Substitutions in a minibinder for 3-alpha-hydroxysteroid dehydrogenase

The starting design is an 81-residue minibinder that sets one helix and one strand against bacterial 3-alpha-hydroxysteroid dehydrogenase. All structures and effects on binding here are a prediction model's plausible guesses, not measurements.

Target sequence: MLDVNLTGTMLGIKSVITPMIAAGGGSIINMSSIQGMRGTPGNHGYVASKWAIRGLTKSAALELAANNIRVNSLHPGMVRTPMTAHMPEDLVAAPMGRIADPVEVSTFVVFLASDESSFATGAEFVMDGGLITDVPHRV

Starting binder sequence: MKALLRVLTQILEDLGGATMQILSWRNKDTGKLVVFFFVRSPNGDETVLMLEFDDDDDDDEVDVEVLDPDGNVKRKTISAN

Backbone model:
């Protein structure tokens, strides 16, 4: 029987981490955004929360490293979802010229959840088609 | 990890940016990879999805457990989308 303690979600990471420690390790992926690394006007609460995830990830990674529990943040750019379905893709000024498909996020999550990323903890993983690595400029 | 990829992709397509955390570990009793999805819907409801994945290369099916607010666990098996 798999017990999931929904009331323990507010009691936080401690309830989820206990089975990870018992298992000898695990992986935690905190979903952030490129808006956790840049400002966006008109969305103050969202931006602040996504920036905060970066610090929480690093603090948790350091606390849990001795338990072989890795903690990383993922920072997608624009992803094609029902919420974004009506947005023109050319509104995203990414160097790759498109937005991501959901499977492109999924493959990264699988990598971070697996032993293939066994030495990555406290890290920030950006997958945005090159968007925030550039310096804004006029063409 | 083909089944994990297909199920995760379906969750991301259906829920978009509602996924807040993804947590994984090995279940010591079954040897399967357990994956938790902590998801917050647009109306503010929080949902936990628990999935277990076989390492079998031919496994096209994934067991899913969804914990509702009343504490009931609903089980089903998911194949390819």
């Amino acid at each position: 029987m798999l017990d999931v303690n929904l009331t323990g979600t507010m009691l936080g990471i401690k309830s989820v981490i206990t089975p990870m420690i018992a298992a000898g390790g695990g992986s935690i992926i905190n979903m952030s955004s490129i808006q956790g690394m840049r400002g966006t006007p008109g969305n103050h609460g969202y931006v602040a929360s996504k920036w905060a995830i970066r610090g929480l990830t690093k603090s948790a990674a350091l606390e849990l490293a001795a338990n072989n529990i890795r903690v990383n943040s993922l920072h997608p750019g624009m992803v094609r979802t029902p919420m974004t379905a009506h947005m023109p893709e050319d509104l995203v000024a990414a160097p790759m010229g498109r937005i991501a498909d959901p499977v492109e996020v999924s493959t990264f999550v699988v990598f971070l959840a697996s032993d293939e990323s066994s030495f990555a903890t406290g890290a920030e993983f950006v997958m945005d088609g090159g968007l925030i690595t550039d310096v804004p400029h006029r063409v | 990890m083909k089944a994990l990829l297909r199920v995760l992709t379906q969750i991301l397509e259906d829920l978009g940016g509602a996924t807040m955390q993804i947590l994984s570990w090995r279940n010591k009793d079954t040897g399967k990879l357990v994956v938790f999805f902590f998801v917050r819907s647009p109306n503010g409801d929080e949902t936990v999805l628990m999935l277990e994945f076989d390492d079998d290369d031919d496994d096209d099916e994934v067991d899913v457990e969804v914990l509702d607010p009343d504490g009931n666990v609903k089980r089903k098996t998911i194949s390819a989308n």

The binder's helix lays Leu4, Leu5, Leu8, Thr9, Leu12 and Glu13 along the target helix spanning Pro102 to Val110. In its first strand, Met20, Ile22 and Ser24 form backbone hydrogen bonds with target Met31, Ile29 and Ser27, while Leu23 and Trp25 cover target Val16 and Met20. Each mutant is made from, and compared with, the baseline: the best design so far.

1. Problem: What do L5I, I22K, F36Y and M50I do together? Solution: Predicted affinity is far lower, and the baseline stays. Binder Lys22 keeps the backbone pairing but brings a charge against hydrophobic target Ile29 and Val109, a likely cost, though not isolated here. Binder Ile5 loses target Val103 and Ser106, while binder Tyr36 gains target Val16.

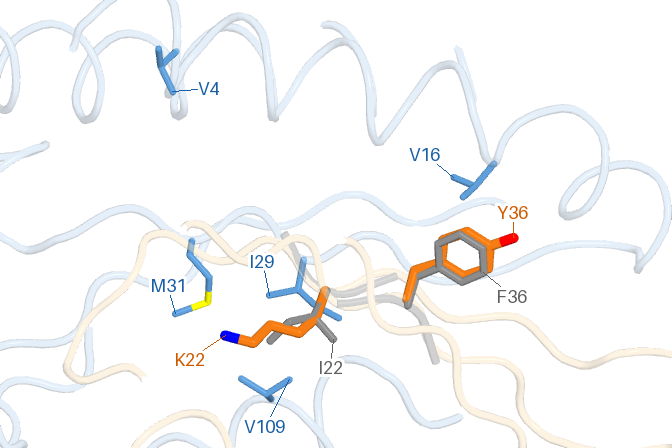
I22K and F36Y near target Val16, Ile29 and Val109, with old side chains gray, new ones orange and target residues blue. The close-ups each come from a single predicted structure, whose polar contacts are dashed; the text goes by what most predictions agree on, which may be fewer bonds.

2. Problem: How does L8V with G17E fare? Solution: Predicted affinity is higher, and both substitutions enter the baseline. The smaller binder Val8 still touches target Ser106 and Val109. Binder Glu17 hydrogen-bonds to target Tyr46 from a loop position that had no lasting contact. Either substitution could explain the gain.

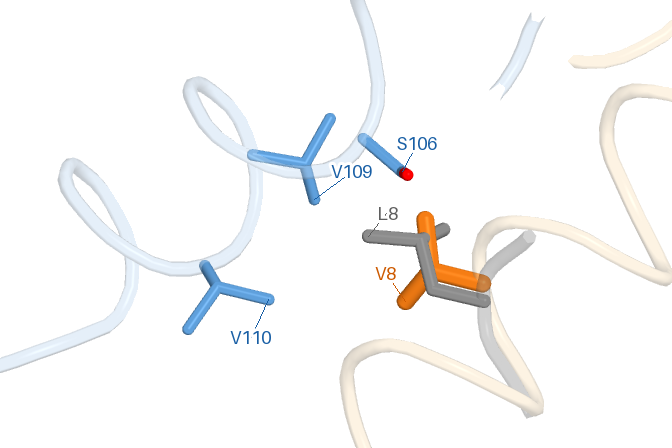
L8V beside target Ser106, Val109 and Val110.

3. Problem: What follows from M20L and W25Y? Solution: Predicted affinity is about the same, so neither is kept. Binder Leu20 preserves the backbone bond to target Met31, and binder Tyr25 covers the same four target residues as tryptophan. A smaller aromatic ring seems sufficient.

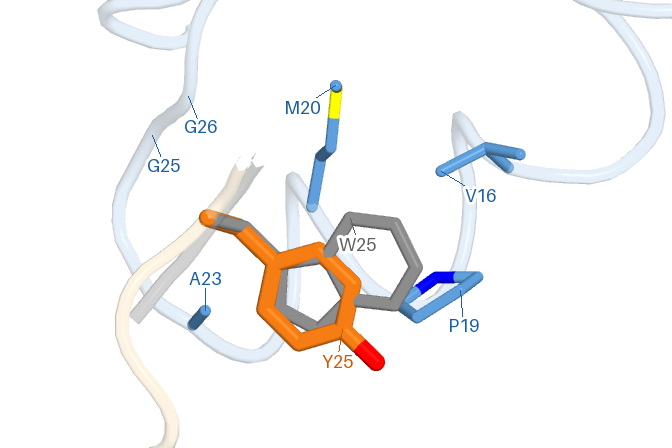
W25Y beside target Val16, Pro19, Met20 and Ala23.

4. Problem: What about E13K, M20L, L23V and W25Y? Solution: This mutant has higher predicted affinity and becomes the baseline. Binder Val23 adds target Ile13 to its hydrophobic contacts, while binder Lys13 still rests on target Pro102. Since M20L and W25Y were neutral as a pair, the gain probably involves L23V, E13K or both.

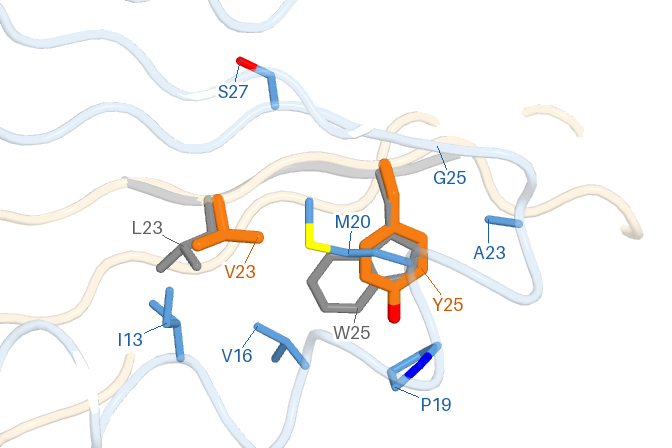
W25Y and L23V near target Ile13, Val16, Pro19 and Met20.

5. Problem: How do S24T, K28A, F36V and E46T compare with the baseline? Solution: Predicted affinity hardly moves, and none is adopted. Binder Thr24 stays paired with target Ser27 but loses the hydrogen bond to target Ala113. Binder Ala28 and Val36 no longer reach target Ala23 and Val16, suggesting that these contacts are dispensable.

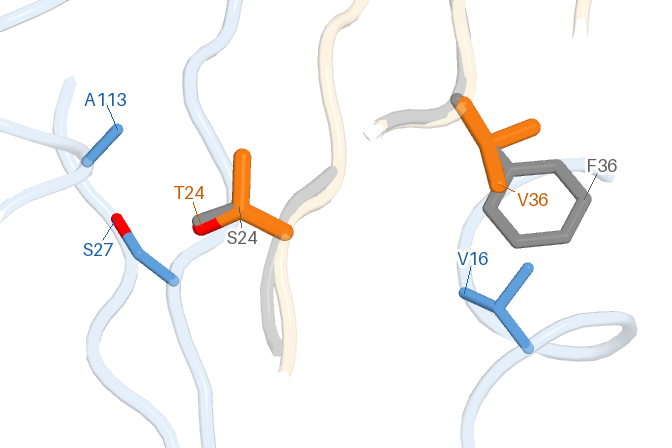
S24T and F36V near target Val16, Ser27 and Ala113.

6. Problem: What is the effect of S24Y with Y25T? Solution: Predicted affinity is much lower, so the baseline stands. Binder Tyr24 trades the hydrogen bond to target Ala113 for contact with target Ile29 and Val109, while binder Thr25 loses target Pro19 and Ala23. Crowding at the first position or loss of the ring at the second may be responsible.

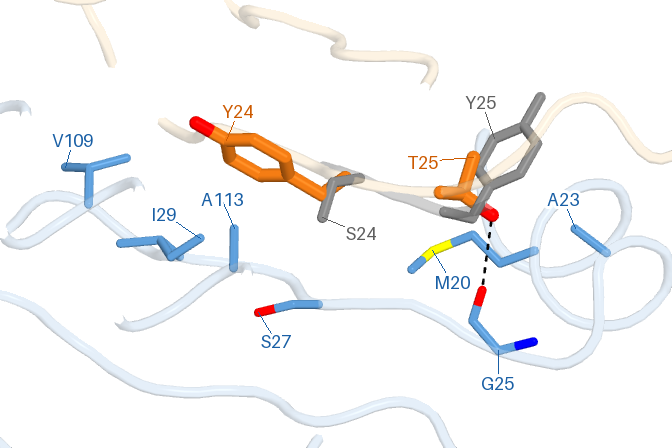
S24Y and Y25T near target Met20, Ile29, Val109 and Ala113.

7. Problem: What happens with L5S and T9F? Solution: The baseline stays, as predicted affinity is essentially unchanged. Binder Ser5 gives up hydrophobic packing but hydrogen-bonds to target Ser106. Binder Phe9 loses its bonds to that serine while still covering target Pro102 and Val103. The two positions may have exchanged polar and nonpolar roles.

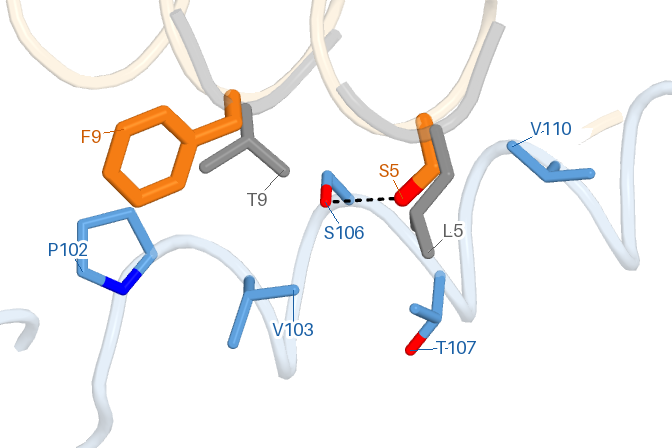
L5S and T9F beside target Pro102, Val103 and Ser106.

8. Problem: Where do I22K, Y25H, F38V and R40K lead? Solution: They give far lower predicted affinity and are dropped. Binder Lys22 again faces target Ile29 and Val109, strengthening the suspicion that charge is costly there. However, binder Val38 also loses target Ile13 and Val16, and binder Lys40 loses target Gly8.

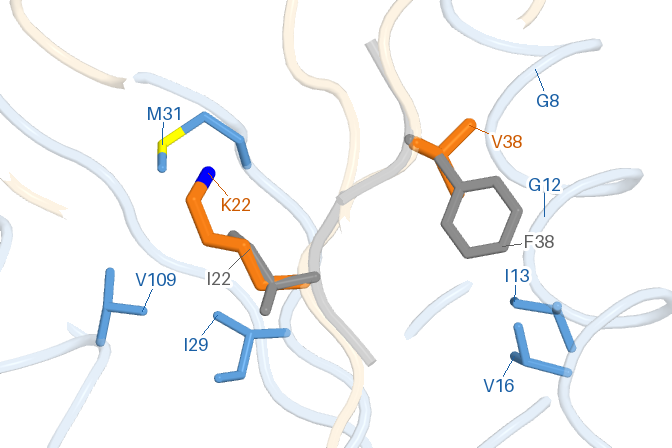
I22K and F38V near target Ile13, Val16, Ile29 and Val109.

9. Problem: How does T9N with R40W fare? Solution: Predicted affinity is lower, and the baseline holds. Binder Asn9 adds a hydrogen bond to the backbone of target Val103, whereas binder Trp40 loses arginine's bond to the backbone of target Gly8. That loss may outweigh the addition, but this pair cannot separate them.

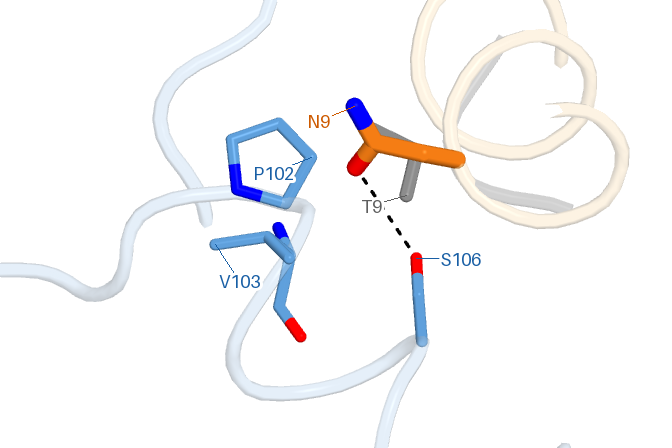
T9N beside target Pro102, Val103 and Ser106.

10. Problem: What do L20P and Y25K do? Solution: The pair lowers predicted affinity and is discarded. Binder Pro20 loses the backbone bond to target Met31, consistent with proline's rigid ring and missing amide hydrogen suiting strands poorly. Binder Lys25 also loses contact with target Met20.

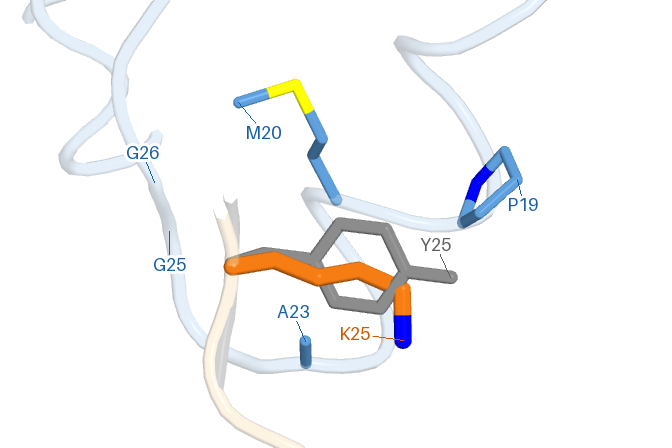
Y25K beside target Pro19, Met20 and Ala23.

11. Problem: What comes of L20A, S24K, Y25R and R40L? Solution: Predicted affinity is far lower, and none is kept. The strand pairing survives, but binder Lys24 and Leu40 lose hydrogen bonds to target Ala113 and Gly8, and binder Arg25 loses target Ala23. As in mutant 6, a large residue replacing binder Ser24 is a plausible cause.

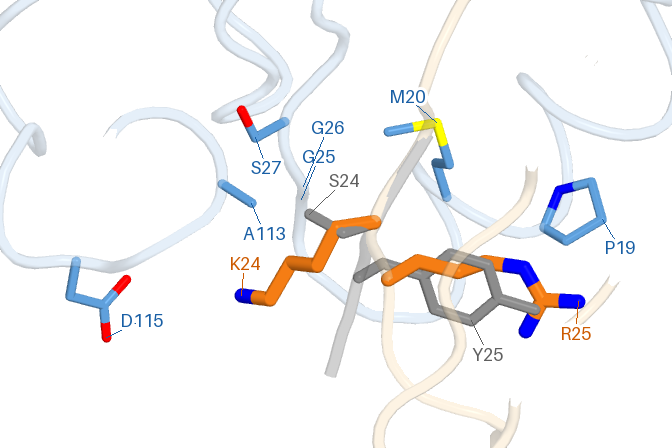
S24K and Y25R near target Pro19, Met20, Ser27 and Ala113.

12. Problem: What about L20F, Y25R, F36Y and R40E? Solution: Predicted affinity is similar, leaving the baseline in place. Binder Phe20 keeps its backbone bond and adds target Gly8 and Thr9, while binder Glu40 trades target Gly8 for Val4. Unless these contacts compensate, neither Y25R nor losing binder Arg40 seems enough to explain mutant 11.

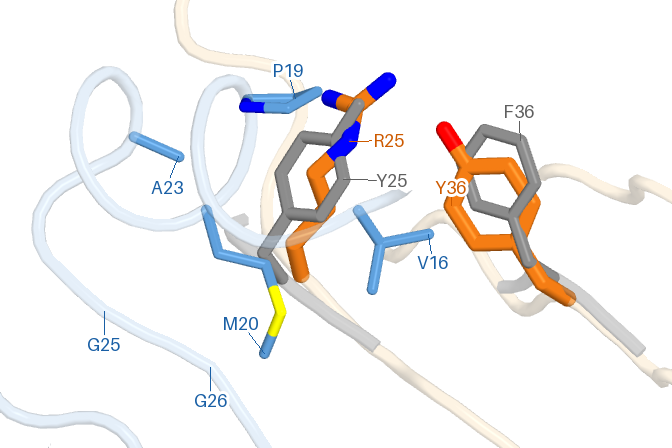
Y25R and F36Y near target Val16, Pro19 and Met20.

13. Problem: How do T9L and I22W affect the design? Solution: Much lower predicted affinity rules the pair out. Binder Leu9 loses the hydrogen bonds to target Ser106, this time with no binder Ser5 to supply others. Binder Trp22 touches the same residues as isoleucine, so its bulk may be a strain, though its contacts do not show this.

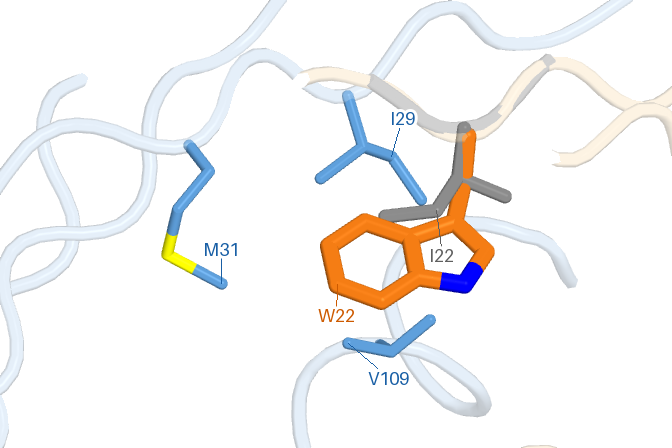
I22W beside target Ile29, Met31 and Val109.

14. Problem: What follows from L5R with L12I? Solution: Predicted affinity stays level, and the baseline remains. Binder Arg5 still lies against target Val103, Ser106 and Val110, perhaps through the nonpolar part of its side chain. Binder Ile12 adds target Pro102, with no evident net benefit.

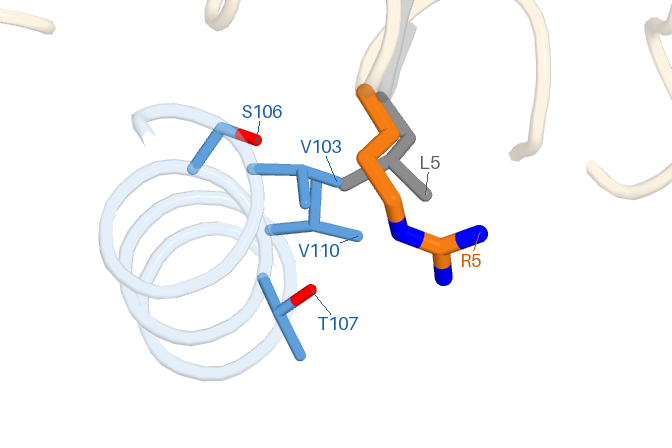
L5R beside target Val103, Ser106, Thr107 and Val110.

15. Problem: What happens with E17V and I22M? Solution: Predicted affinity is lower, so both are dropped. Binder Val17 loses glutamate's contact with target Met83 and only grazes target Tyr46. Binder Met22 no longer touches target Met31, and may fit less snugly than branched isoleucine. Either loss could matter.

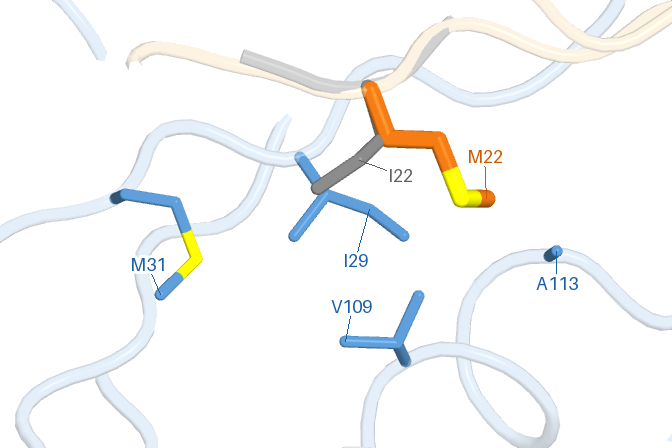
I22M beside target Ile29, Met31 and Val109.

16. Problem: How does L5T with K28V fare? Solution: There is little change in predicted affinity, and neither is adopted. Binder Thr5 only brushes the target helix, while binder Met1 gains target Val103 and binder Val28 retains target Ala23. Binder Leu5 again appears replaceable.

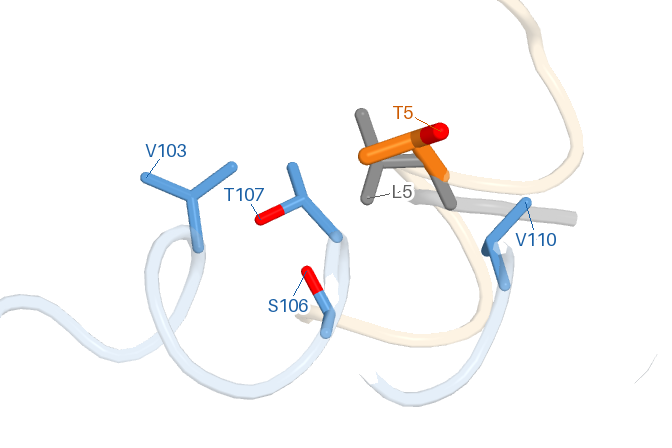
L5T beside target Val103, Ser106, Thr107 and Val110.

17. Problem: What do V8T and T9N do together? Solution: Predicted affinity is higher, and both enter the baseline. Binder Thr8, shaped like valine, keeps its contacts with target Ser106 and Val109. Binder Asn9 retains the bonds to target Ser106 and adds one to the backbone of target Val103. That bond may help, but it also formed in mutant 9, so either R40W masked its benefit or V8T contributes here.

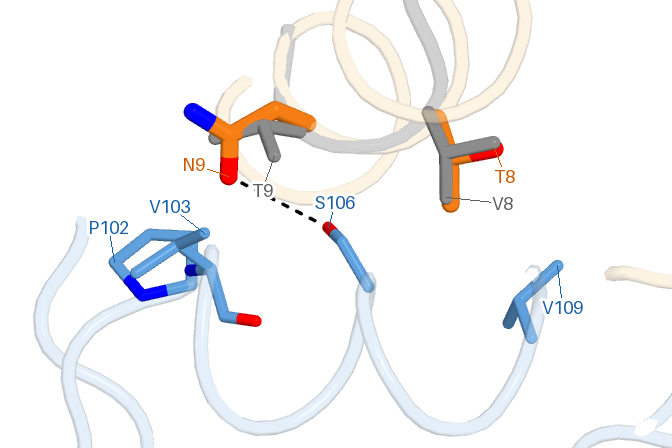
T9N and V8T beside target Pro102, Val103, Ser106 and Val109.

Mutant 17 is the best design overall, with far higher predicted affinity than the start. It carries L8T, T9N, E13K, G17E, M20L, L23V and W25Y.

Final binder sequence: MKALLRVTNQILKDLGEATLQIVSYRNKDTGKLVVFFFVRSPNGDETVLMLEFDDDDDDDEVDVEVLDPDGNVKRKTISAN

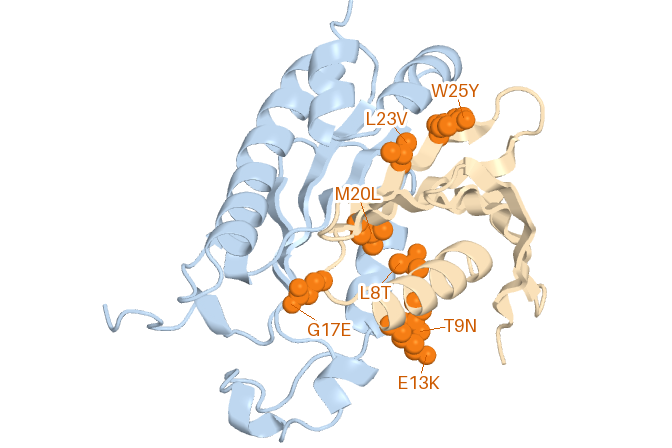
The final complex, with the target pale blue, the binder pale orange and side chains that differ from the start as orange spheres.

For this target, the predictions favor a binder strand whose positions 20, 22 and 24 pair with the backbone of target Met31, Ile29 and Ser27. They favor isoleucine at binder position 22, facing target Ile29 and Val109, and a small serine or threonine at 24. Binder Val23, Tyr25 and Phe38 supply nonpolar and aromatic cover for the target helix from Ile13 to Ala23, although the ring at 25 is not always needed.

On the binder helix, the predictions favor compact threonine or valine at position 8 and a hydrogen-bond partner for target Ser106, such as binder Asn9. Binder position 5 accepts varied side chains.

The choices to avoid in the binder appear to be lysine, tryptophan or methionine at 22, large residues at 24, and proline at 20. Each was tried alongside other substitutions, so these cautions remain inferences.